# Varying a minibinder against a Calditrichota ferredoxin

Our target was the ferredoxin subunit of a non-heme iron oxygenase from Calditrichota: MGKWIEVAPEAEFTETVRVVEYDGEEIAVFRLEDGFYAINNICSHAEAPLAEGEVIDGCIVECPLHGAQFDIRTGQNLSFPAVVPVKSYPTKVENGIVYVEVED

Our starting design was a minibinder of 91 residues: NLLREPRRSTFTLPGGITANVELRRGQLVIVFSGFSDSQIDSLKRYAEKYFEERGFEIDDPEIAFTIQEYEGKKYFVAIAKNEELYALAHQ

Folding the sequences together gives this model.
């Protein structure tokens, strides 16, 4: 059973990424060319915020600590030292507002 | 452009332990699988020697060795970097 958490108005997405927190989880919400995508903010290799990482080719985020790469759209780990994907979360834009779905 | 392209290899250790290695942008990563918890200390020392022999250094030992678990399998991950190669790859 999930619930939608407001991230920000679409028009006010001044950075390419916003971080929201729910129930102890940090979620990085990225604005990409084709829409909004959300993945857990904490690198699966070590506790480092993916939202602070470089976005490569408009779809890959590189963890700032040791450079583990993840697919922003799916959370799939793409390079060592990550061997585990990060969780991905559904997103939607409704009435100009970006939302992410979390499990309650 | 060997400094920018990943180089990967796989080898086995006694007891059926698999080691997967990736060298990318001045970082050297070893991922061990097939080990028991009692072997972690020996794998850590193996990785330390492996890095030293190849000119790679561990910056912070508290984060250079991690355990990741996925789909019922455990992975022991060790990472080190060569400062010169790393700086060149990230200039």
């Amino acid at each position: 059973m999930g619930k939608w958490i407001e991230v920000a108005p679409e028009a006010e997405f001044t950075e390419t990424v916003r971080v929201v927190e729910y129930d102890g989880e940090e979620i990085a919400v990225f604005r990409l060319e084709d829409g909004f995508y959300a993945i857990n903010n904490i690198c699966s290799h070590a506790e480092a915020p993916l939202a602070e990482g470089e976005v490569i080719d408009g779809c890959i985020v590189e963890c700032p600590l040791h450079g583990a790469q993840f697919d922003i759209r799916t959370g799939q780990n793409l390079s060592f030292p990550a061997v585990v994907p990060v969780k991905s979360y559904p997103t939607k834009v409704e009435n100009g507002i970006v939302y992410v779905e979390v499990e309650d | 452009n060997l400094l920018r392209e990943p180089r990967r290899s796989t080898f086995t250790l006694p007891g059926g332990i698999t080691a997967n290695v990736e060298l990318r942008r001045g970082q050297l990563v070893i991922v061990f699988s097939g080990f028991s918890d009692s072997q972690i200390d020996s794998l850590k020392r193996y990785a330390e020697k492996y890095f030293e022999e190849r000119g790679f250094e561990i910056d912070d030992p508290e984060i250079a060795f991690t355990i990741q678990e996925y789909e019922g399998k455990k992975y022991f991950v060790a990472i080190a970097k060569n400062e010169e190669l790393y700086a060149l790859a990230h200039q």

Let's look at the site, which was mostly loops. One stretch of the target, S79 to P85, offered the hydrophobic side chains of F80, P81, V83 and V84. Nearby lay its histidines H45 and H66 and, on a strand, its acidic E62. The binder met this surface mainly with its own strands.

Each round mutated the best design so far, which I'll call the working design. Every structure and every effect on binding here was computed, not measured.

## 1. V29S

Carrying V29S, the binder was predicted to bind better than the starting design. On its third strand, V29 had rested against target F80 and P81, and the smaller serine kept only F80. Elsewhere, binder R24 gained contact with target Q69, while binder I63 lost target L65. Trimming the side chain may have let the surfaces settle differently. This became the working design.

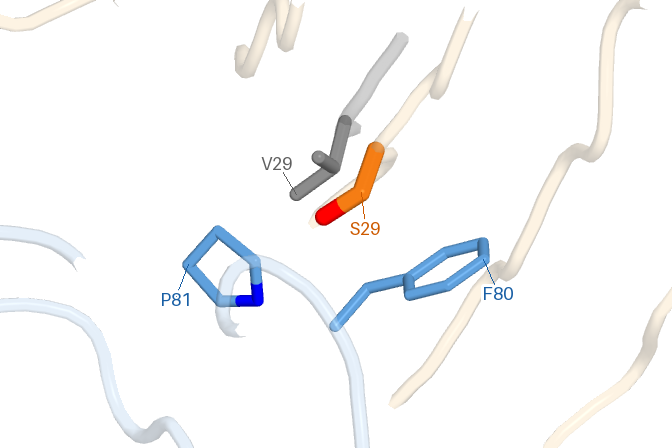
V29S beside target F80 and P81, with the old side chain in gray, the new one in orange and target residues in blue. Dashes in these pictures mark polar contacts in a single prediction; the description keeps to bonds found in a majority of the models.

## 2. N20F, V31M and V77Y

The N20F, V31M and V77Y variant was a far weaker predicted binder than the working design. The original strand residues had together covered target F80, P81 and V83. All the replacements were larger, so crowding was plausible, but the complex could not be modelled reliably enough to tell. The variant was dropped.

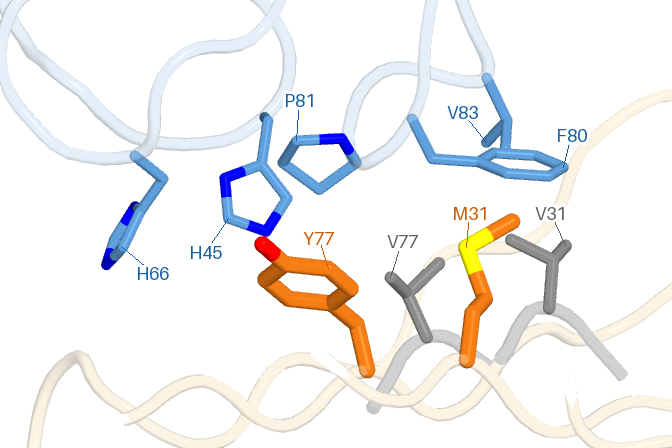
V77Y and V31M with target H45, H66, F80, P81 and V83.

## 3. R25Y

What R25Y produced was essentially unaltered predicted binding. In a binder loop, R25 had formed a salt bridge with target E62. Tyrosine hydrogen-bonded to that glutamate and lay against it, perhaps making up for the lost charge pair. The working design kept its arginine.

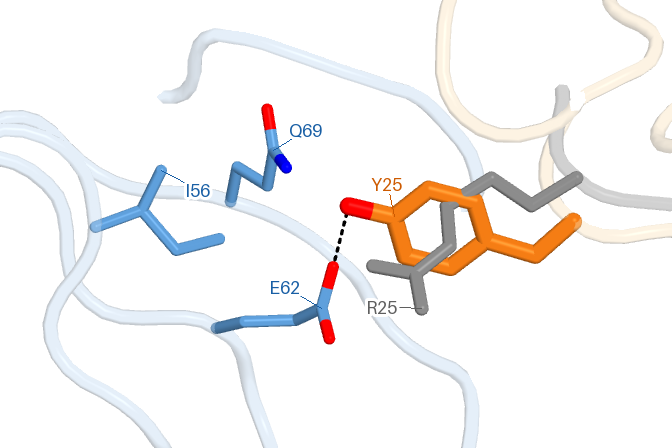
R25Y with target I56, E62 and Q69.

## 4. R8K, R24M and Q68Y

When R8K, R24M and Q68Y were introduced into the working design, predicted binding weakened. Look at what R24, on the binder's second strand, had been doing: it made a salt bridge with target E62 and hydrogen bonds to target S79 and the backbone of G67 and F80. Methionine has no charge or side-chain donor, and it only grazed the area.

On the fourth strand, Q68Y traded hydrogen bonds to the target backbone at P81 and V83 for one at H45. Binder position 8 had little contact either way. Binder R4 gained a salt bridge with target E54, but the losses apparently outweighed it. No single mutation could be blamed, and none was kept.

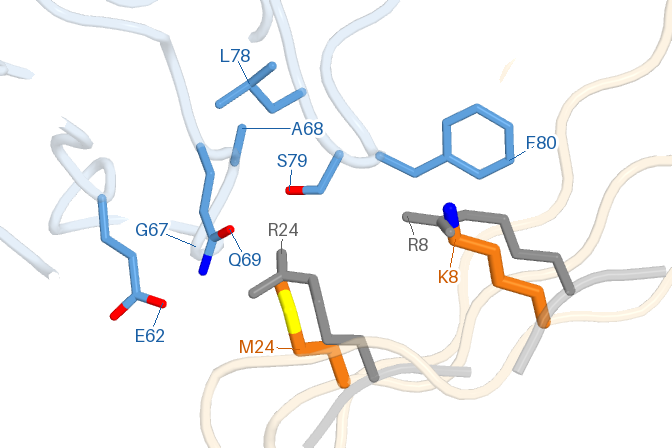
R24M and R8K with target E62, G67, Q69, L78, S79 and F80.

## 5. I63D

In the I63D variant, the binder's predicted hold on the target was far stronger. This loop position touched target H66 both before and after, so the contacts did not explain the gain. One possibility was that a carboxylate suited the neighborhood of a histidine better than a hydrocarbon did. I63D joined V29S in the working design.

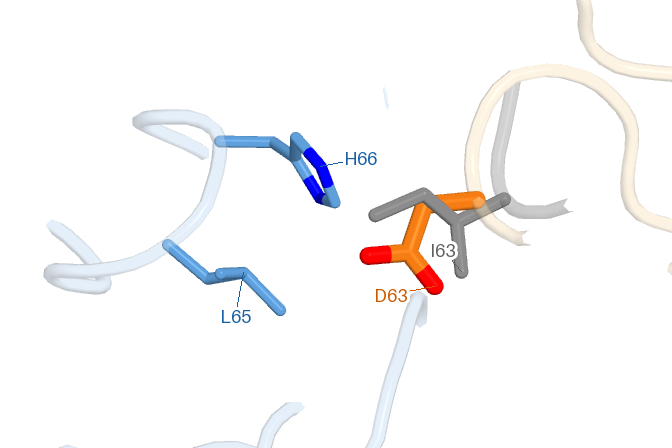
I63D with target L65 and H66.

## 6. E22L

So here's how the E22L variant came out: it was predicted to bind worse. On the binder's second strand, E22 had touched target S79 and F80 and hydrogen-bonded to the F80 backbone. Leucine still touched F80 but could not make that bond. Notice that binder R24 suffered too, losing its hydrogen bonds to target S79 and F80, which suggested that the glutamate helped position the arginine. E22 stayed.

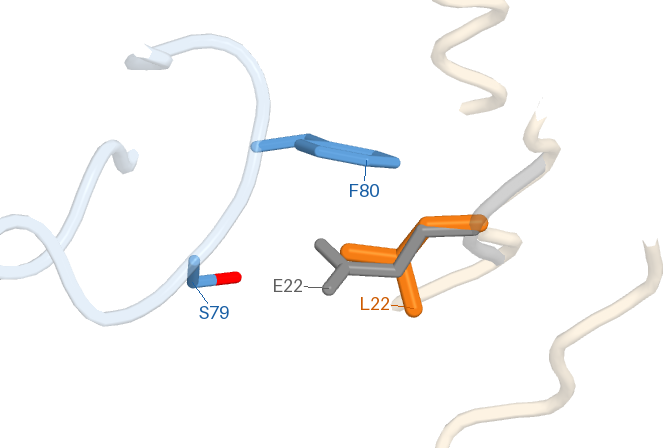
E22L with target S79 and F80.

## 7. N20V, S29T and I79M

Carrying N20V, S29T and I79M, the binder was expected to bind worse than the working design. Yet these strand positions kept or extended their reach. Binder V20 still met target F80, T29 added target P81, and M79 added target H45. Binder R8 also reached target F80, but R24 lost its hydrogen bond to that residue's backbone. Extra packing may have been a poor trade for that bond, and the mutations were discarded.

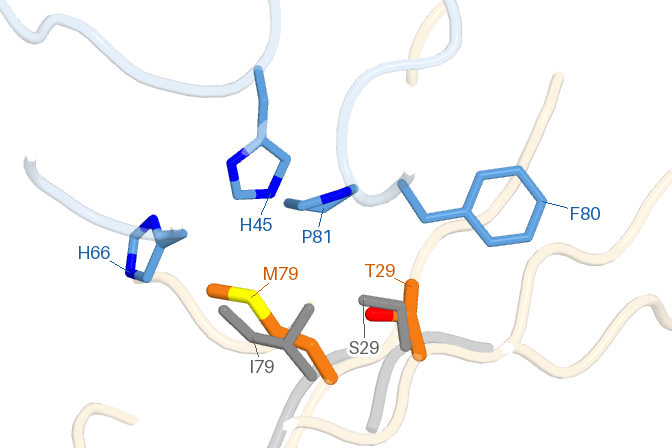
I79M and S29T with target H45, H66, F80 and P81.

## 8. R25N, Y70E and Y75K

The R25N, Y70E and Y75K variant was computed to be a weaker binder than the working design. Binder N25 only brushed target E62, where arginine had made a salt bridge. On the fourth strand, E70 kept target V84 but lost P85, and on the fifth, K75 still met target V83.

Other contacts shifted, including a new hydrogen bond from binder D60 to target H66. Putting charges against a hydrophobic patch was a likely cost, though this round could not separate the effects. Nothing was carried forward.

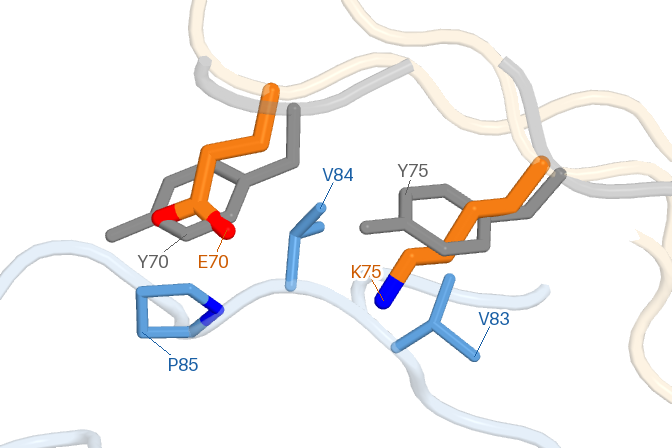
Y70E and Y75K with target V83, V84 and P85.

## 9. V21W, E22N and R25L

What V21W, E22N and R25L produced was far weaker predicted binding. Binder V21 had scarcely reached target F80, and tryptophan found no lasting contact. Binder N22 lacked the hydrogen bond to the target's F80 backbone, and L25 gave up target E62. As in round 6, changing E22 came with binder R24 losing its own bond to F80. The polar losses probably added up, and the working design stood.

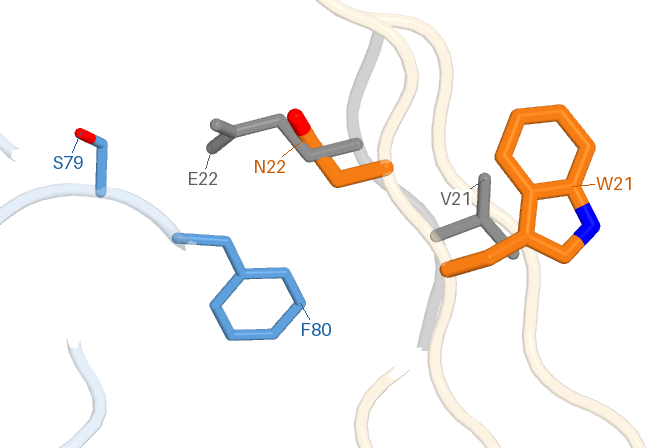
E22N and V21W with target S79 and F80.

## 10. R8W, R25N and D59I

When R8W, R25N and D59I went into the working design, predicted binding improved. On the binder's first strand, R8 had only skimmed target L78, whereas tryptophan settled against target F80. Binder N25 replaced the salt bridge to target E62 with a hydrogen bond. Loop position 59 had no stable contact before or after, but its neighbor D60 gained a hydrogen bond to target H66.

The aromatic pairing was an attractive explanation, but no variant tested it alone. All three mutations were carried forward.

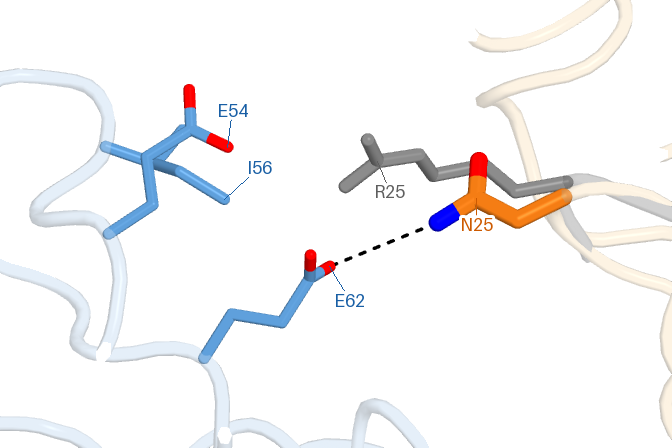
R25N with target E54, I56 and E62.

## 11. E22Y

In the E22Y variant, the binder's modelled hold on the target was weaker. Tyrosine lay against target S79 and F80 but lacked glutamate's hydrogen bond to the F80 backbone. Binder R24 lost its bond to target G67 and its contact with Q69, and a salt bridge from binder R4 to target E54 went too. A ring seemed no substitute for the carboxylate, and E22 remained.

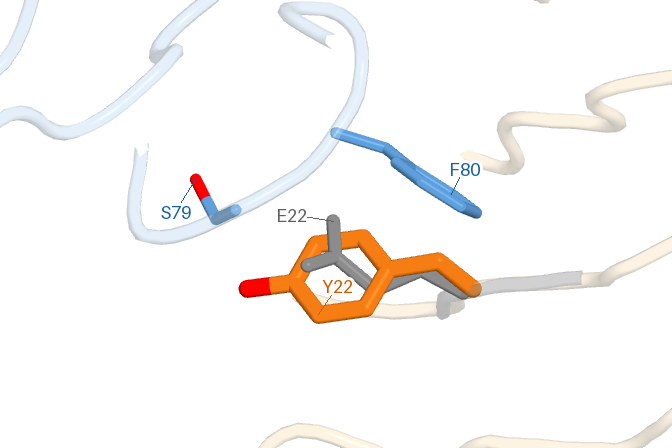
E22Y with target S79 and F80.

## 12. E22M

So here's the story with the E22M variant: it was predicted to bind worse. Methionine is long and flexible like glutamate, and it still touched target F80. But binder positions 22 and 24 both lost their hydrogen bonds to the F80 backbone, and binder R4 lost its salt bridge with target E54. Reach alone appeared insufficient, and the mutation was set aside.

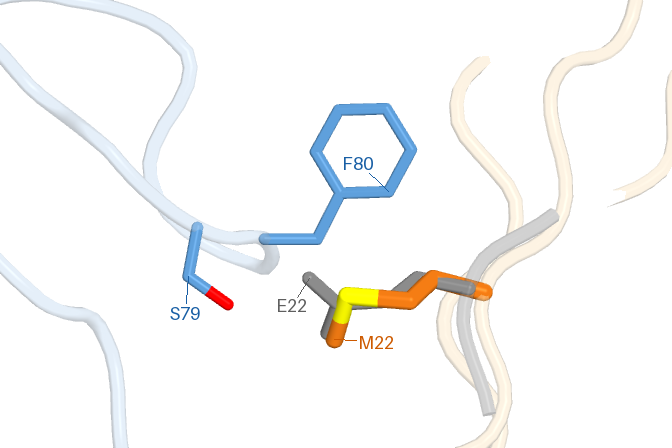
E22M with target S79 and F80.

## 13. R24Y

Carrying R24Y, the binder was predicted to bind far worse than the working design. Here we saw position 24 changed on its own. Arginine had linked target E62, G67, Q69, S79 and F80, while tyrosine managed only a hydrogen bond to Q69. A neutral hydroxyl presumably could not replace a charged group that donates hydrogen bonds in several directions. R24 was retained.

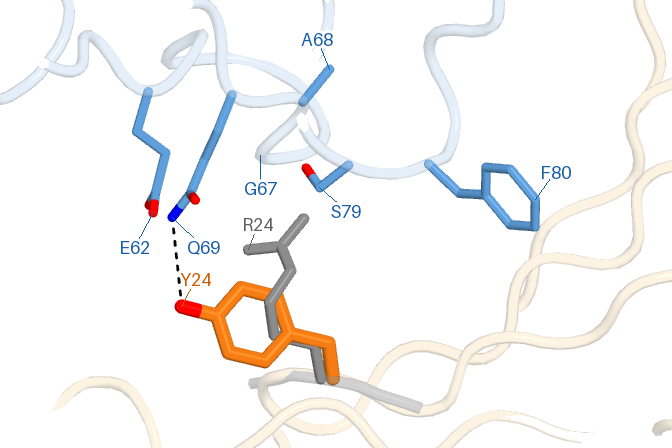
R24Y with target E62, G67, Q69, S79 and F80.

## 14. R24H

The R24H variant was a weaker predicted binder than the working design. Histidine, shorter and mostly neutral, made only glancing contact with target E62, Q69 and S79, and binder W8 came away from target F80. The penalty was smaller than with tyrosine, for reasons the contacts left unclear. Again the arginine stayed.

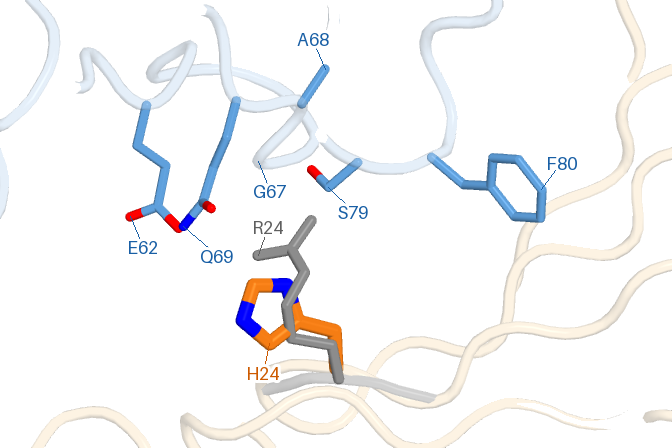
R24H with target E62, G67, Q69, S79 and F80.

## 15. E62D

What E62D produced was about the same predicted binding. Careful here: this was the binder's own E62, in a loop, and not the target residue of the same name. Neither glutamate nor aspartate engaged the target steadily, and the charge was conserved, which fit the neutral result. The mutation was not adopted.

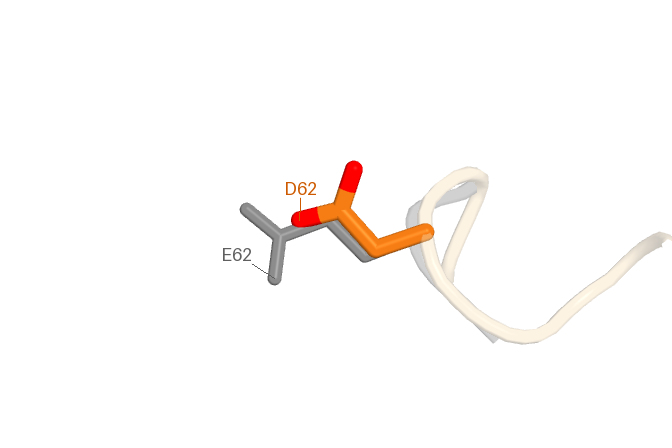
E62D on the binder, with no target residue near enough to be drawn.

## 16. Y70S

When Y70S was introduced into the working design, computed binding weakened. Binder Y70 had spanned target V84 and P85, while serine reached only V84. Aromatic rings often stack well on proline, and this single mutation suggested that covering P85 mattered. The tyrosine was kept.

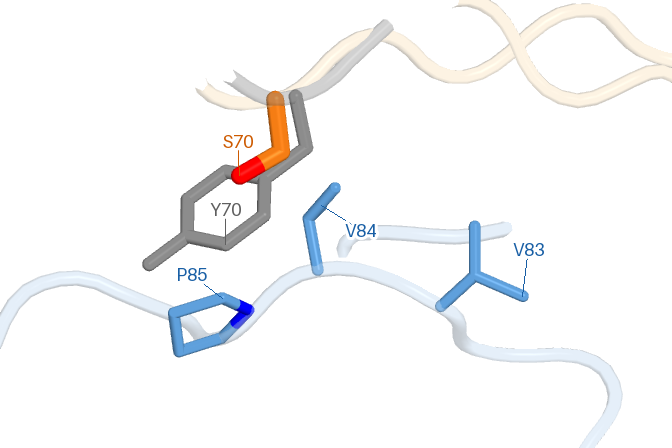
Y70S with target V83, V84 and P85.

## 17. N20I, R24N and Y70V

In the N20I, R24N and Y70V variant, the binder's predicted hold was far weaker. Binder I20 still met target F80, but the short N24 lost arginine's salt bridge and hydrogen bonds. Binder V70 touched target V83 and V84 while missing P85. Replacing R24 or Y70 alone had already been costly, so both probably contributed. The working design did not change.

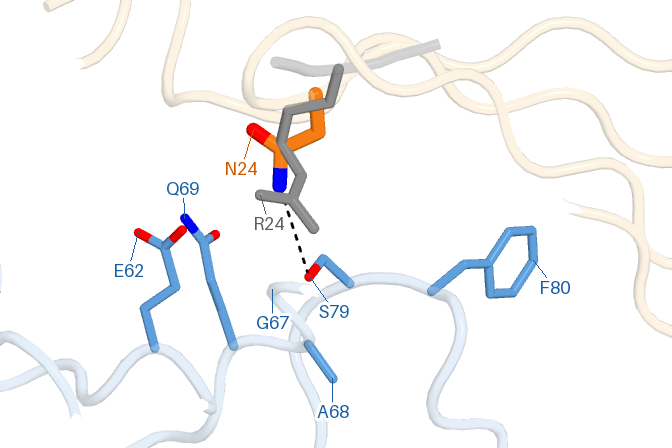
R24N with target E62, G67, Q69, S79 and F80.

## 18. T66S

So here's what happened with the T66S variant: it was expected to bind about the same. On the binder's fourth strand, threonine and serine alike hardly reached target H45. Binder D60 and D63 both lost their contacts with target H66 at no evident cost, a reason for caution in crediting those contacts for rounds 5 and 10. T66 stayed.

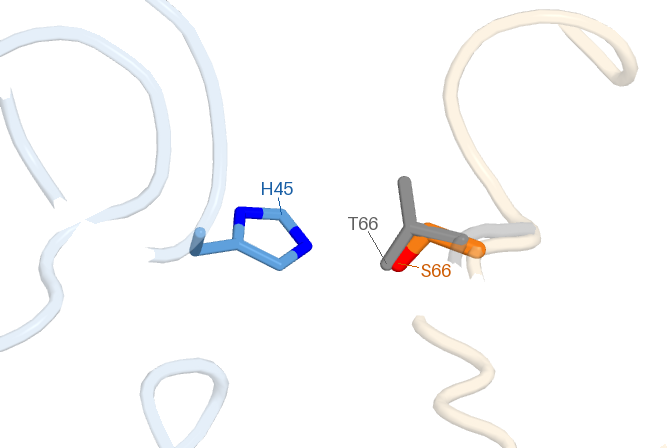
T66S with target H45.

## 19. E22D

Carrying E22D, the binder was predicted to bind far worse than the working design. Aspartate kept the charge, the contact with target F80 and even the hydrogen bond to its backbone. The losses appeared at binder R24, which gave up its salt bridge with target E62, its bond to G67 and its contact with Q69. An acid shorter by one methylene may have drawn the arginine out of place. The mutation was rejected.

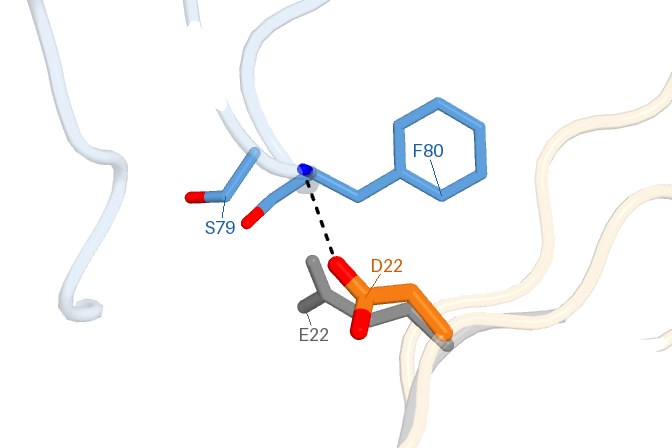
E22D with target S79 and F80.

## The design and the target's preferences

The best design overall came from round 10 and carried R8W, R25N, V29S, D59I and I63D. It was predicted to bind far better than the start, with a confidently modelled interface.

Here is its sequence: NLLREPRWSTFTLPGGITANVELRNGQLSIVFSGFSDSQIDSLKRYAEKYFEERGFEIIDPEDAFTIQEYEGKKYFVAIAKNEELYALAHQ

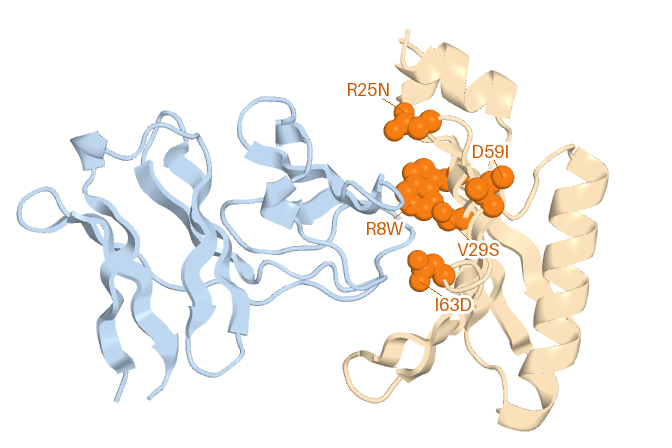
The whole final complex, with the target in pale blue, the binder in pale orange and side chains that differ from the start as orange spheres.

So what did this target want? Above all, the predictions favored arginine at binder position 24, reaching target E62, S79 and the backbone of G67 and F80, together with glutamate at position 22. Every variant that replaced either fared worse, and every one that replaced E22 also disturbed R24.

Around that pair, they favored covering the target's hydrophobic loop. Binder W8, N20, V31 and a small serine at 29 surrounded target F80, binder V77 and I79 met target P81, and the tyrosines at 70 and 75 covered target V83 to P85, with binder Q68 bonding to the loop's backbone. Of these, only positions 29 and 70 were tested alone. Near target H66, aspartate was strongly preferred to isoleucine at binder position 63, while binder positions 25, 62 and 66 tolerated some change.

The predictions argued against shrinking Y70, and against the combinations that put bulk or charge against the hydrophobic loop. Most clearly, they argued against altering the binder's E22 and R24 pair, even by a mutation as conservative as glutamate to aspartate.